Tuning a minibinder against a mycobacterial MmpS protein

The target is an MmpS family protein from the Mycobacteriaceae, or possibly one domain of it. Its site lies mostly on beta strands, where hydrophobic and aromatic side chains sit among polar and charged ones.

Target sequence: MRDTFGVNGGAGSGEGNAGDTKPFHPKHITYEITGVPDGTVDANYRDENGQPHLVDGVPLPWSFTIVTTLPSMSANIVAQGSTTVHALRCRVIVDGEVRDDRNSSEYQPFIYCLVKSV

The starting design, a helical minibinder of 64 residues: NKAKKIKKLYFSIQKELKGGKKKSKVYYKIKEFKKLVKKYSPEDDEDLKEIMEEQAEQLEAMLA

In silico complex, binder last:
Amino acid sequence: MRDTFGVNGGAGSGEGNAGDTKPFHPKHITYEITGVPDGTVDANYRDENGQPHLVDGVPLPWSFTIVTTLPSMSANIVAQGSTTVHALRCRVIVDGEVRDDRNSSEYQPFIYCLVKSV
Amino acid sequence: NKAKKIKKLYFSIQKELKGGKKKSKVYYKIKEFKKLVKKYSPEDDEDLKEIMEEQAEQLEAMLA
């Protein structure tokens, strides 16, 4: 019997336990940035391939969702508000769970959220 | 302040890479950025140092 019950259909049917480690288990990562007051933000986030992607001068509030199949990807974002912005908040949400949530209130604030491994 | 200088240089580099191709000028800015981040004390802001070190490694990889 390949699994304890062997009849999990396609589940875990290989030798040992290799069937539970699927490389294509998609994760939904949402980056959120809000500002006070509204304004614009420059942001560099990790895209679905783990690569940096810069958005420049995008209006606040800003939100973007990627779907990745990379195992253990870093999901981070670095952002700086325009001169009119007093405060920023960033969040990184992985499959509906808030994994990081930060506030910055410096002039032309710089903010980052860091998730080392999704 | 050291954190402000790091943040300013980081976004300057990113905008030049997206908008232009002065590889020799971007190369030296990336080297300066790495130097500043390496000297930055983790006791001031450990998370900032960590994310900027990751960014510095990524920027250098883009030069290769």
């Amino acid at each position: 019997m390949r699994d304890t019950f062997g009849v999990n259909g396609g589940a875990g049917s290989g030798e040992g336990n290799a069937g539970d480690t699927k490389p294509f288990h998609p994760k939904h990562i949402t980056y959120e940035i809000t500002g006070v007051p509204d304004g614009t933000v420059d942001a560099n986030y990790r895209d679905e391939n783990g690569q940096p992607h810069l958005v420049d001068g995008v209006p606040l509030p800003w939100s973007f969702t990627i779907v990745t199949t990379l195992p253990s990807m870093s999901a981070n974002i670095v952002a700086q508000g325009s001169t009119t912005v007093h405060a920023l908040r960033c969040r990184v949400i992985v499959d509906g769970e808030v994994r990081d949530d930060r506030n910055s209130s410096e002039y032309q604030p710089f903010i980052y959220c860091l998730v080392k491994s999704v | 302040n050291k954190a402000k200088k790091i943040k300013k240089l980081y976004f300057s580099i990113q905008k030049e890479l997206k908008g232009g191709k002065k590889k020799s000028k971007v190369y030296y800015k990336i080297k300066e950025f790495k130097k500043l981040v390496k000297k930055y004390s983790p006791e001031d802001d450990e998370d900032l140092k960590e994310i900027m070190e990751e960014q510095a490694e990524q920027l250098e990889a883009m030069l290769a």

The binder meets the site mainly through its first and third helices. Each trial alters the template, the best design so far, which is initially the starting design. All structures and binding effects here are computed, not measured, and may be mistaken.

Trial 1 changes Q to H at position 58, in the third helix, where the glutamine rests against target P52. According to the prediction, the variant binds no differently from the template. Histidine rests on the same proline, so this contact seems not to need the amide.

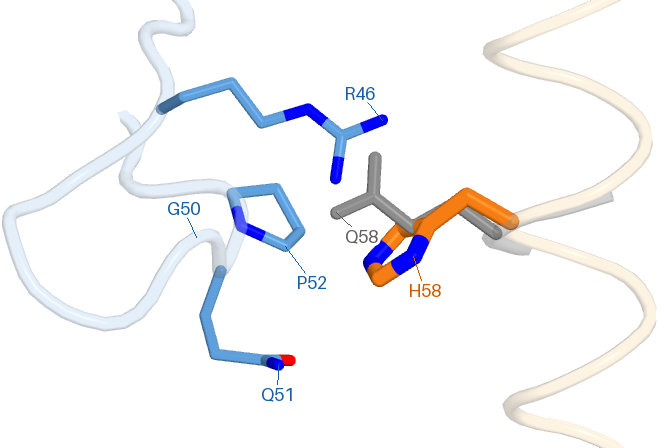
Q to H at position 58 near target R46, Q51 and P52, with the old side chain gray, the new one orange and target residues blue. These views use one predicted model apiece and draw its polar contacts as dashes; the text goes by what most predictions agree on, which may be fewer bonds.

Trial 2 changes I to L at position 51, a third-helix residue touching target N76, V78 and Y112. In predicted binding, variant against template is a tie. Leucine keeps these partners, though binder M52 loses target V78. The two isomers probably offer much the same hydrophobic surface.

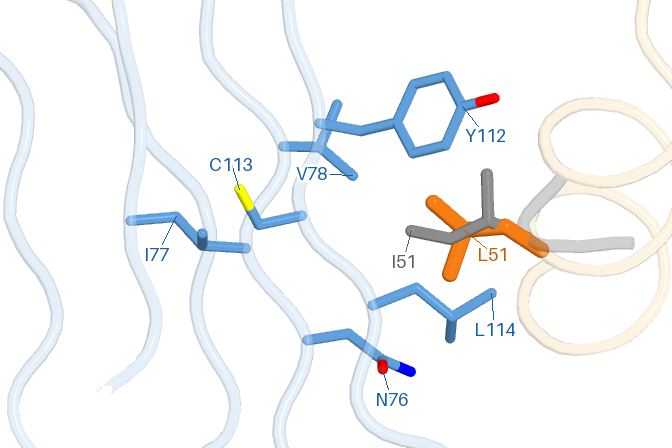
I to L at position 51, beside target N76, V78, Y112 and L114.

Trial 3 changes Q to I at position 14, in the first helix, where the glutamine hydrogen-bonds to target N44. The substitution is expected to leave the binder just as able to bind. Isoleucine finds no lasting partner, and binder K18 takes over from K15 in pairing with target D56. The lost hydrogen bond may have been worth little.

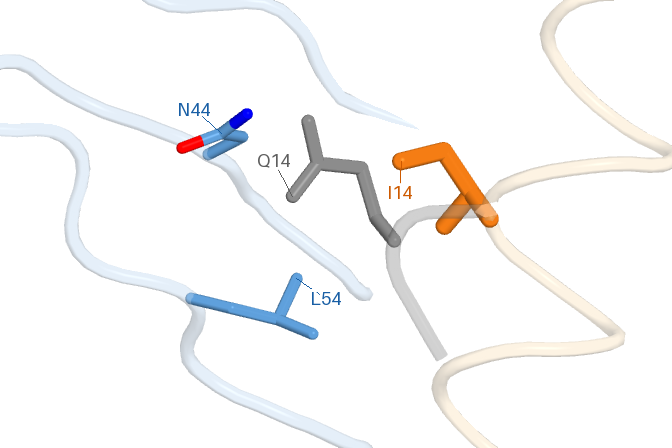
Q to I at position 14, beside target N44 and L54.

Trial 4 changes I to F at position 51, again replacing the residue against target N76, V78 and Y112. Predicted binding stays put. The ring reaches target L114 in place of Y112, and binder D47 and L48 also give up contacts with Y112. The extra bulk appears to redistribute the packing without improving it.

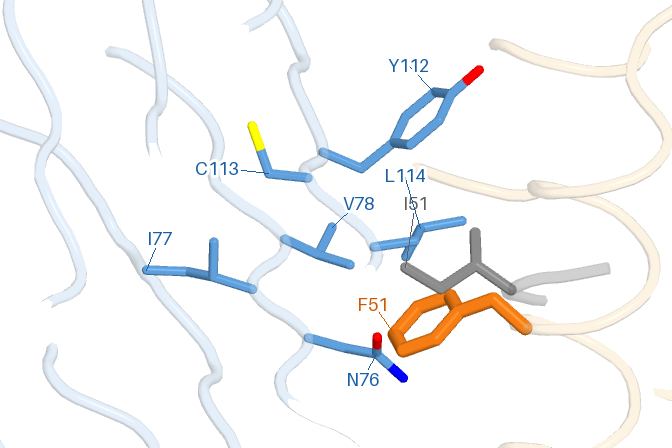
F in place of I at position 51, with target N76, V78, Y112 and L114.

Trial 5 changes Q to Y at position 14, replacing the hydrogen-bond partner of target N44. The model has this variant binding about as well as the template. Tyrosine settles against target L54 while binder K18 stops packing there, so one contact may simply replace another.

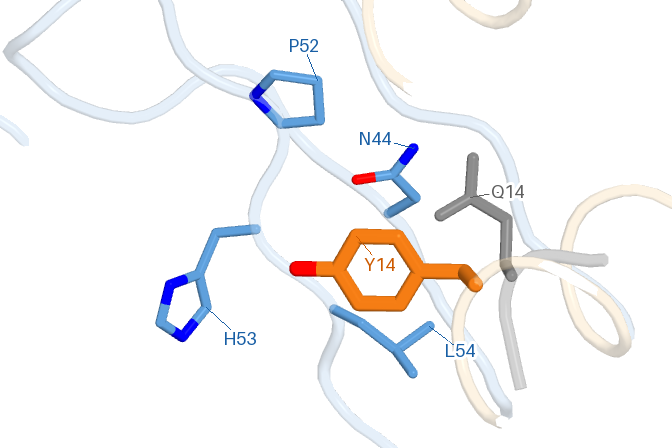
Q to Y at position 14, near target N44, P52 and L54.

Trial 6 combines F to Y at position 11 with D to Y at position 47. In the first helix, F11 touches target D42, V78, A79, Q80 and F110. In the third, D47 lies against target Y112 and forms a salt bridge with R102. The computed comparison with the template is a draw. Y11 retains only target Q80, while Y47 lacks the salt bridge but covers target R102, Y112 and L114. A loss and a gain could be cancelling, but this pair cannot show that.

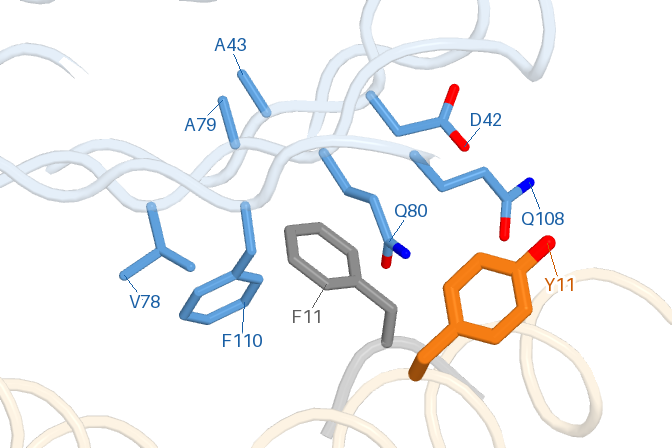
F to Y at position 11, with target D42, V78, Q80 and F110.

Trial 7 changes K to V at position 7, where the first-helix lysine forms a salt bridge with target E106 and leans on F110. The substitution is predicted to leave the binder far better able to bind, and the variant becomes the template. Valine packs against both V78 and F110 of the target. Binder A3 and K4 now reach F110 as F11 leaves it, and binder Y10 packs against target N44. A short nonpolar side chain probably lets the helix seat more snugly on this hydrophobic patch, outweighing the lost salt bridge.

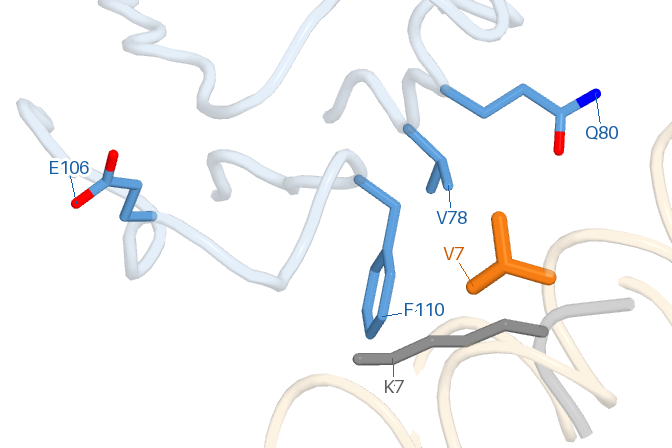
K to V at position 7, among target V78, Q80, E106 and F110.

Trial 8 combines K to G at position 4 with M to L at position 62. K4, in the first helix, lies against target F110, while M62, in the third, has no persistent target contact. Predicted binding goes up, and both substitutions join the template. Glycine only grazes F110, L62 stays off the target, and binder L48 gains contact with F110. Removing a long, charged side chain may ease packing around that ring, but neither substitution is tested alone, so neither can take the credit.

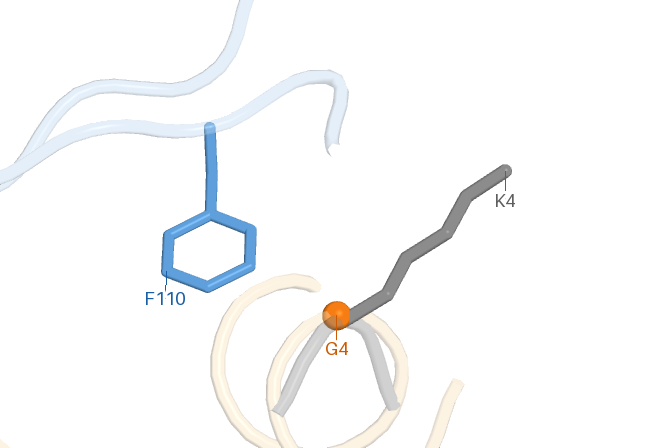
K to G at position 4, next to target F110.

Trial 9 changes F to Y at position 11, this time alone. In the current template, F11 is surrounded by target D42, A43, N44, L54, V78, A79 and Q80. According to the prediction, the variant binds far worse than the template. Tyrosine hydrogen-bonds to the backbone of target N44 and V78 but no longer packs on V78 or A79, and binder K15 and K18 lose packing too. The hydroxyl probably disturbs a close fit that its hydrogen bonds cannot make up for. The tie in trial 6 involves a second substitution and an earlier template, in which F11 sits differently.

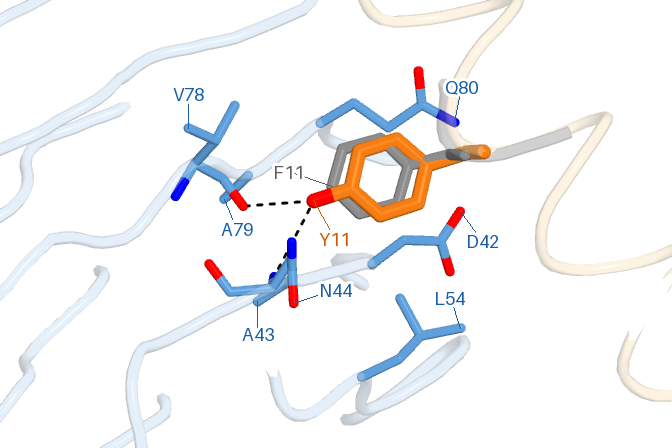
F to Y at position 11, amid target D42, A43, N44, L54, V78, A79 and Q80.

Trial 10 changes I to A at position 30, a second-helix residue with no regular target contact. Variant and template come out level in predicted binding. Alanine makes no contact either, and distance from the interface is the likely explanation.

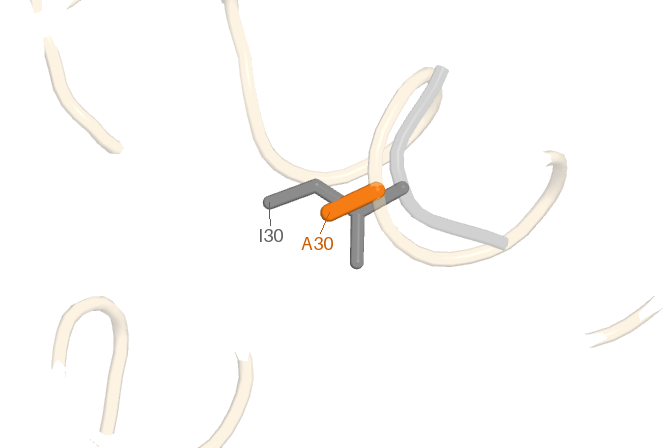
I to A at position 30, with no target residue close enough to draw.

Trial 11 combines D to N at position 47 with Q to I at position 58. D47 now touches target Y112 and L114 and pairs with K116, while Q58 rests on target P52. The pair is expected to leave the binder's grip about the same. Asparagine keeps the packing without the salt bridge, and isoleucine stays on the proline. The charge at 47 may be dispensable, although the two effects could offset each other.

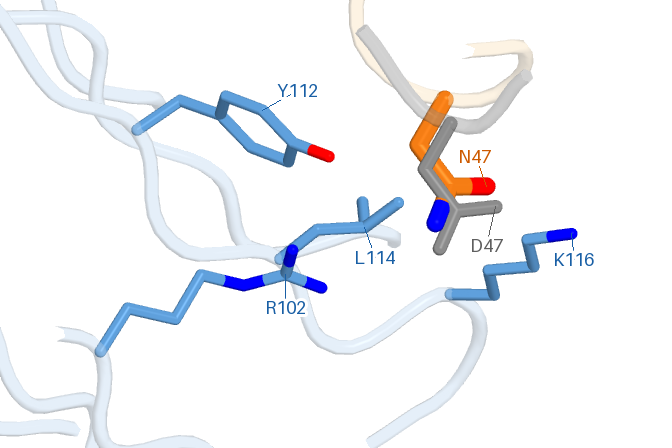
D to N at position 47, near target R102, Y112, L114 and K116.

Trial 12 combines D to P at position 45 with E to M at position 54. D45, in the loop before the third helix, packs against and hydrogen-bonds to target Y112. Binder E54, in that helix, forms a salt bridge with target R46. Predicted binding goes down. Proline keeps the packing but not the hydrogen bond, and methionine only brushes target R46, S74 and N76. Either lost polar interaction could be responsible, as could the proline's constraint on the loop.

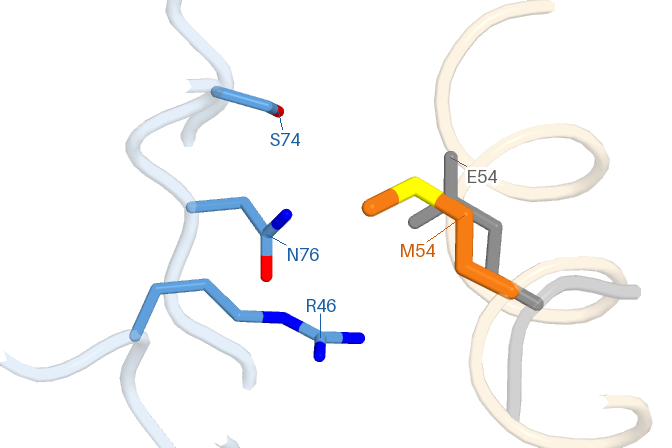
E to M at position 54, beside target R46, S74 and N76.

Trial 13 changes Q to F at position 14, where the glutamine now lies against target L54. The model has the variant binding worse than the template. Phenylalanine touches target P52 and L54, but binder K15 loses its packing on target D42, and K18 on L54. The ring may displace its neighbours while giving too little in return. Tyrosine, in the earlier template, likewise costs K18 its packing and brings no predicted gain.

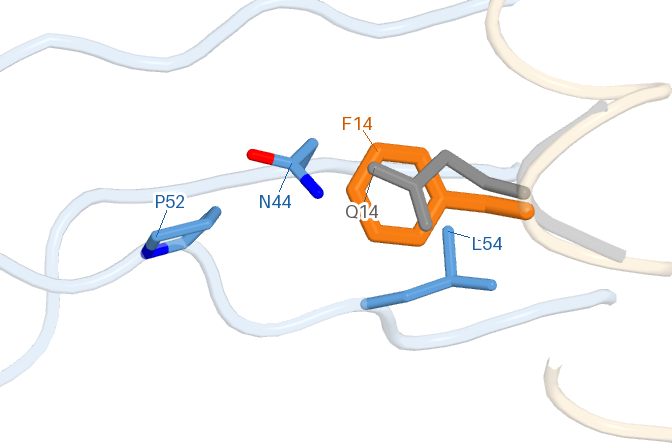
Q to F at position 14, near target N44, P52 and L54.

Trial 14 changes N to Q at position 1, the binder's N-terminus, which just skims target F110. The predicted contest with the template ends even. Glutamine holds no contact, suggesting that the original touch contributes little.

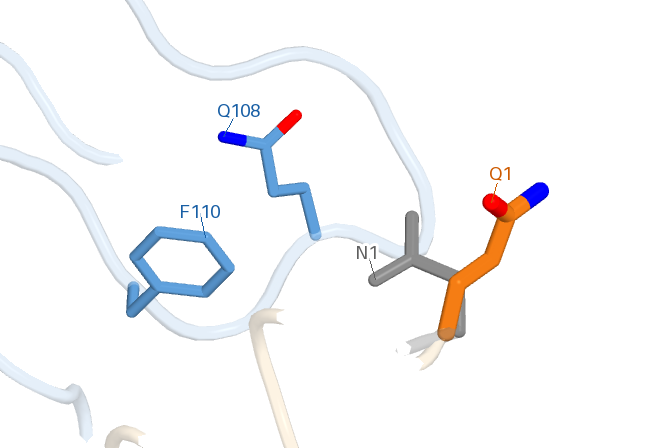
N to Q at position 1, near target Q108 and F110.

Trial 15 changes S to D at position 41, a loop residue with no stable target partner. The binder is expected to remain just as able to bind. Aspartate also stays clear of the target, so its charge presumably has little to act on.

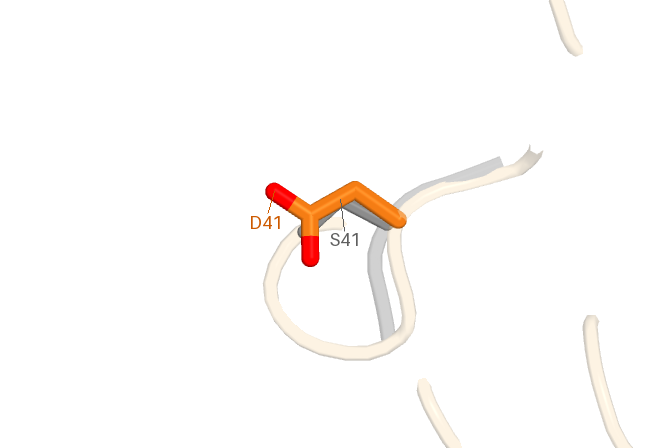
S to D at position 41, with no target residue near enough to show.

Trial 16 changes F to H at position 11, replacing the ring nestled among target D42, A43, N44, L54, V78, A79 and Q80. Predicted binding falls. Histidine hydrogen-bonds to D42 and touches L54 but abandons the other partners. As with tyrosine in trial 9, new hydrogen bonding seems a poor trade for the packing of a nonpolar ring.

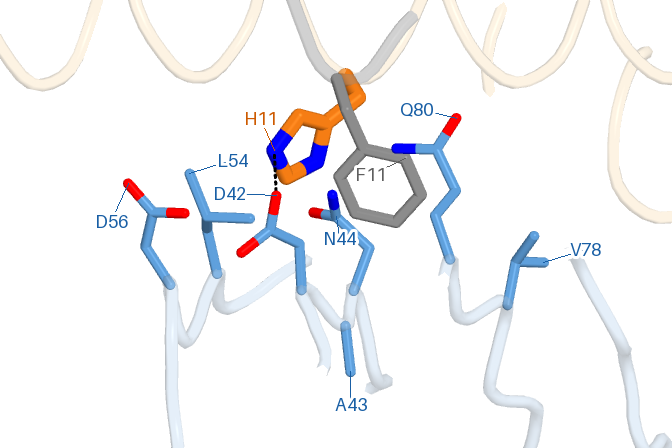
F to H at position 11, with target D42, N44, L54, V78 and Q80.

Trial 17 changes Q to L at position 14, replacing the glutamine that lies against target L54. According to the prediction, the variant binds better than the template, and it becomes the new template. Leucine packs against both N44 and L54 of the target without costing its neighbours any contacts. Shape probably matters more here than hydrophobicity alone: beta-branched isoleucine makes no lasting contact, and the aromatic rings displace K18, although isoleucine and tyrosine are tried only in the starting design.

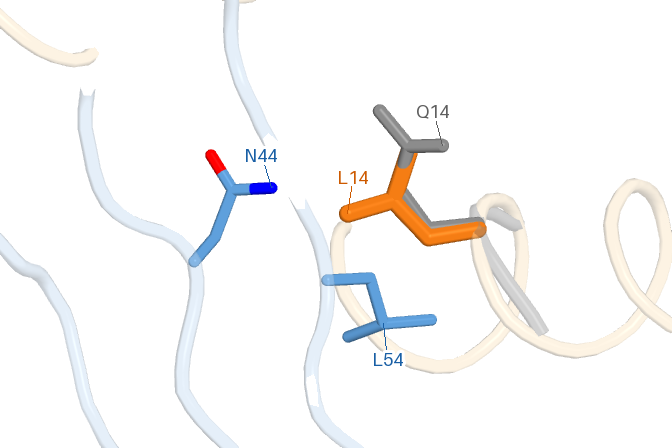
Q to L at position 14, beside target N44 and L54.

The best design overall is the trial 17 variant, carrying K to G at position 4, K to V at position 7, Q to L at position 14 and M to L at position 62. It is predicted to bind far better than the starting design, and its interface is modelled with confidence.

Final sequence: NKAGKIVKLYFSILKELKGGKKKSKVYYKIKEFKKLVKKYSPEDDEDLKEIMEEQAEQLEALLA

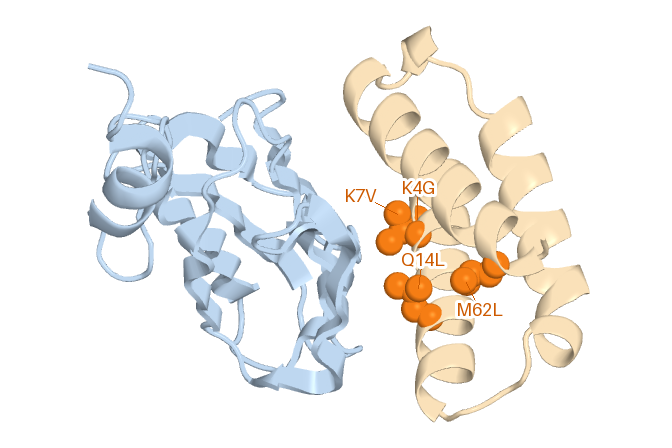
The final complex, with the target pale blue, the binder pale orange and side chains that differ from the start shown as orange spheres.

The predictions favor close nonpolar packing along the binder's first helix: a compact valine at 7 against target V78 and F110, phenylalanine at 11 in the spot bordered by target D42, L54, V78 and Q80, and leucine at 14 against target N44 and L54. Beside them, binder Y10 hydrogen-bonds to target N44, and binder K15 pairs with target D42. Glycine at 4 and leucine at 62 are favored only as a pair.

On the other side of the interface, binder L48 and I51 provide hydrophobic cover for target F110, Y112 and L114, with leucine or phenylalanine also tolerated at 51 in the starting design. The predictions support keeping binder D45 for target Y112 and binder E54 for target R46, since replacing both lowers computed binding. Binder positions 47 and 58 appear permissive, and the substitutions tried at 1, 30 and 41 make no clear difference. Once the first helix is seated, the predictions argue against a long, charged lysine at 7, a polar ring at 11 and a bulky aromatic at 14.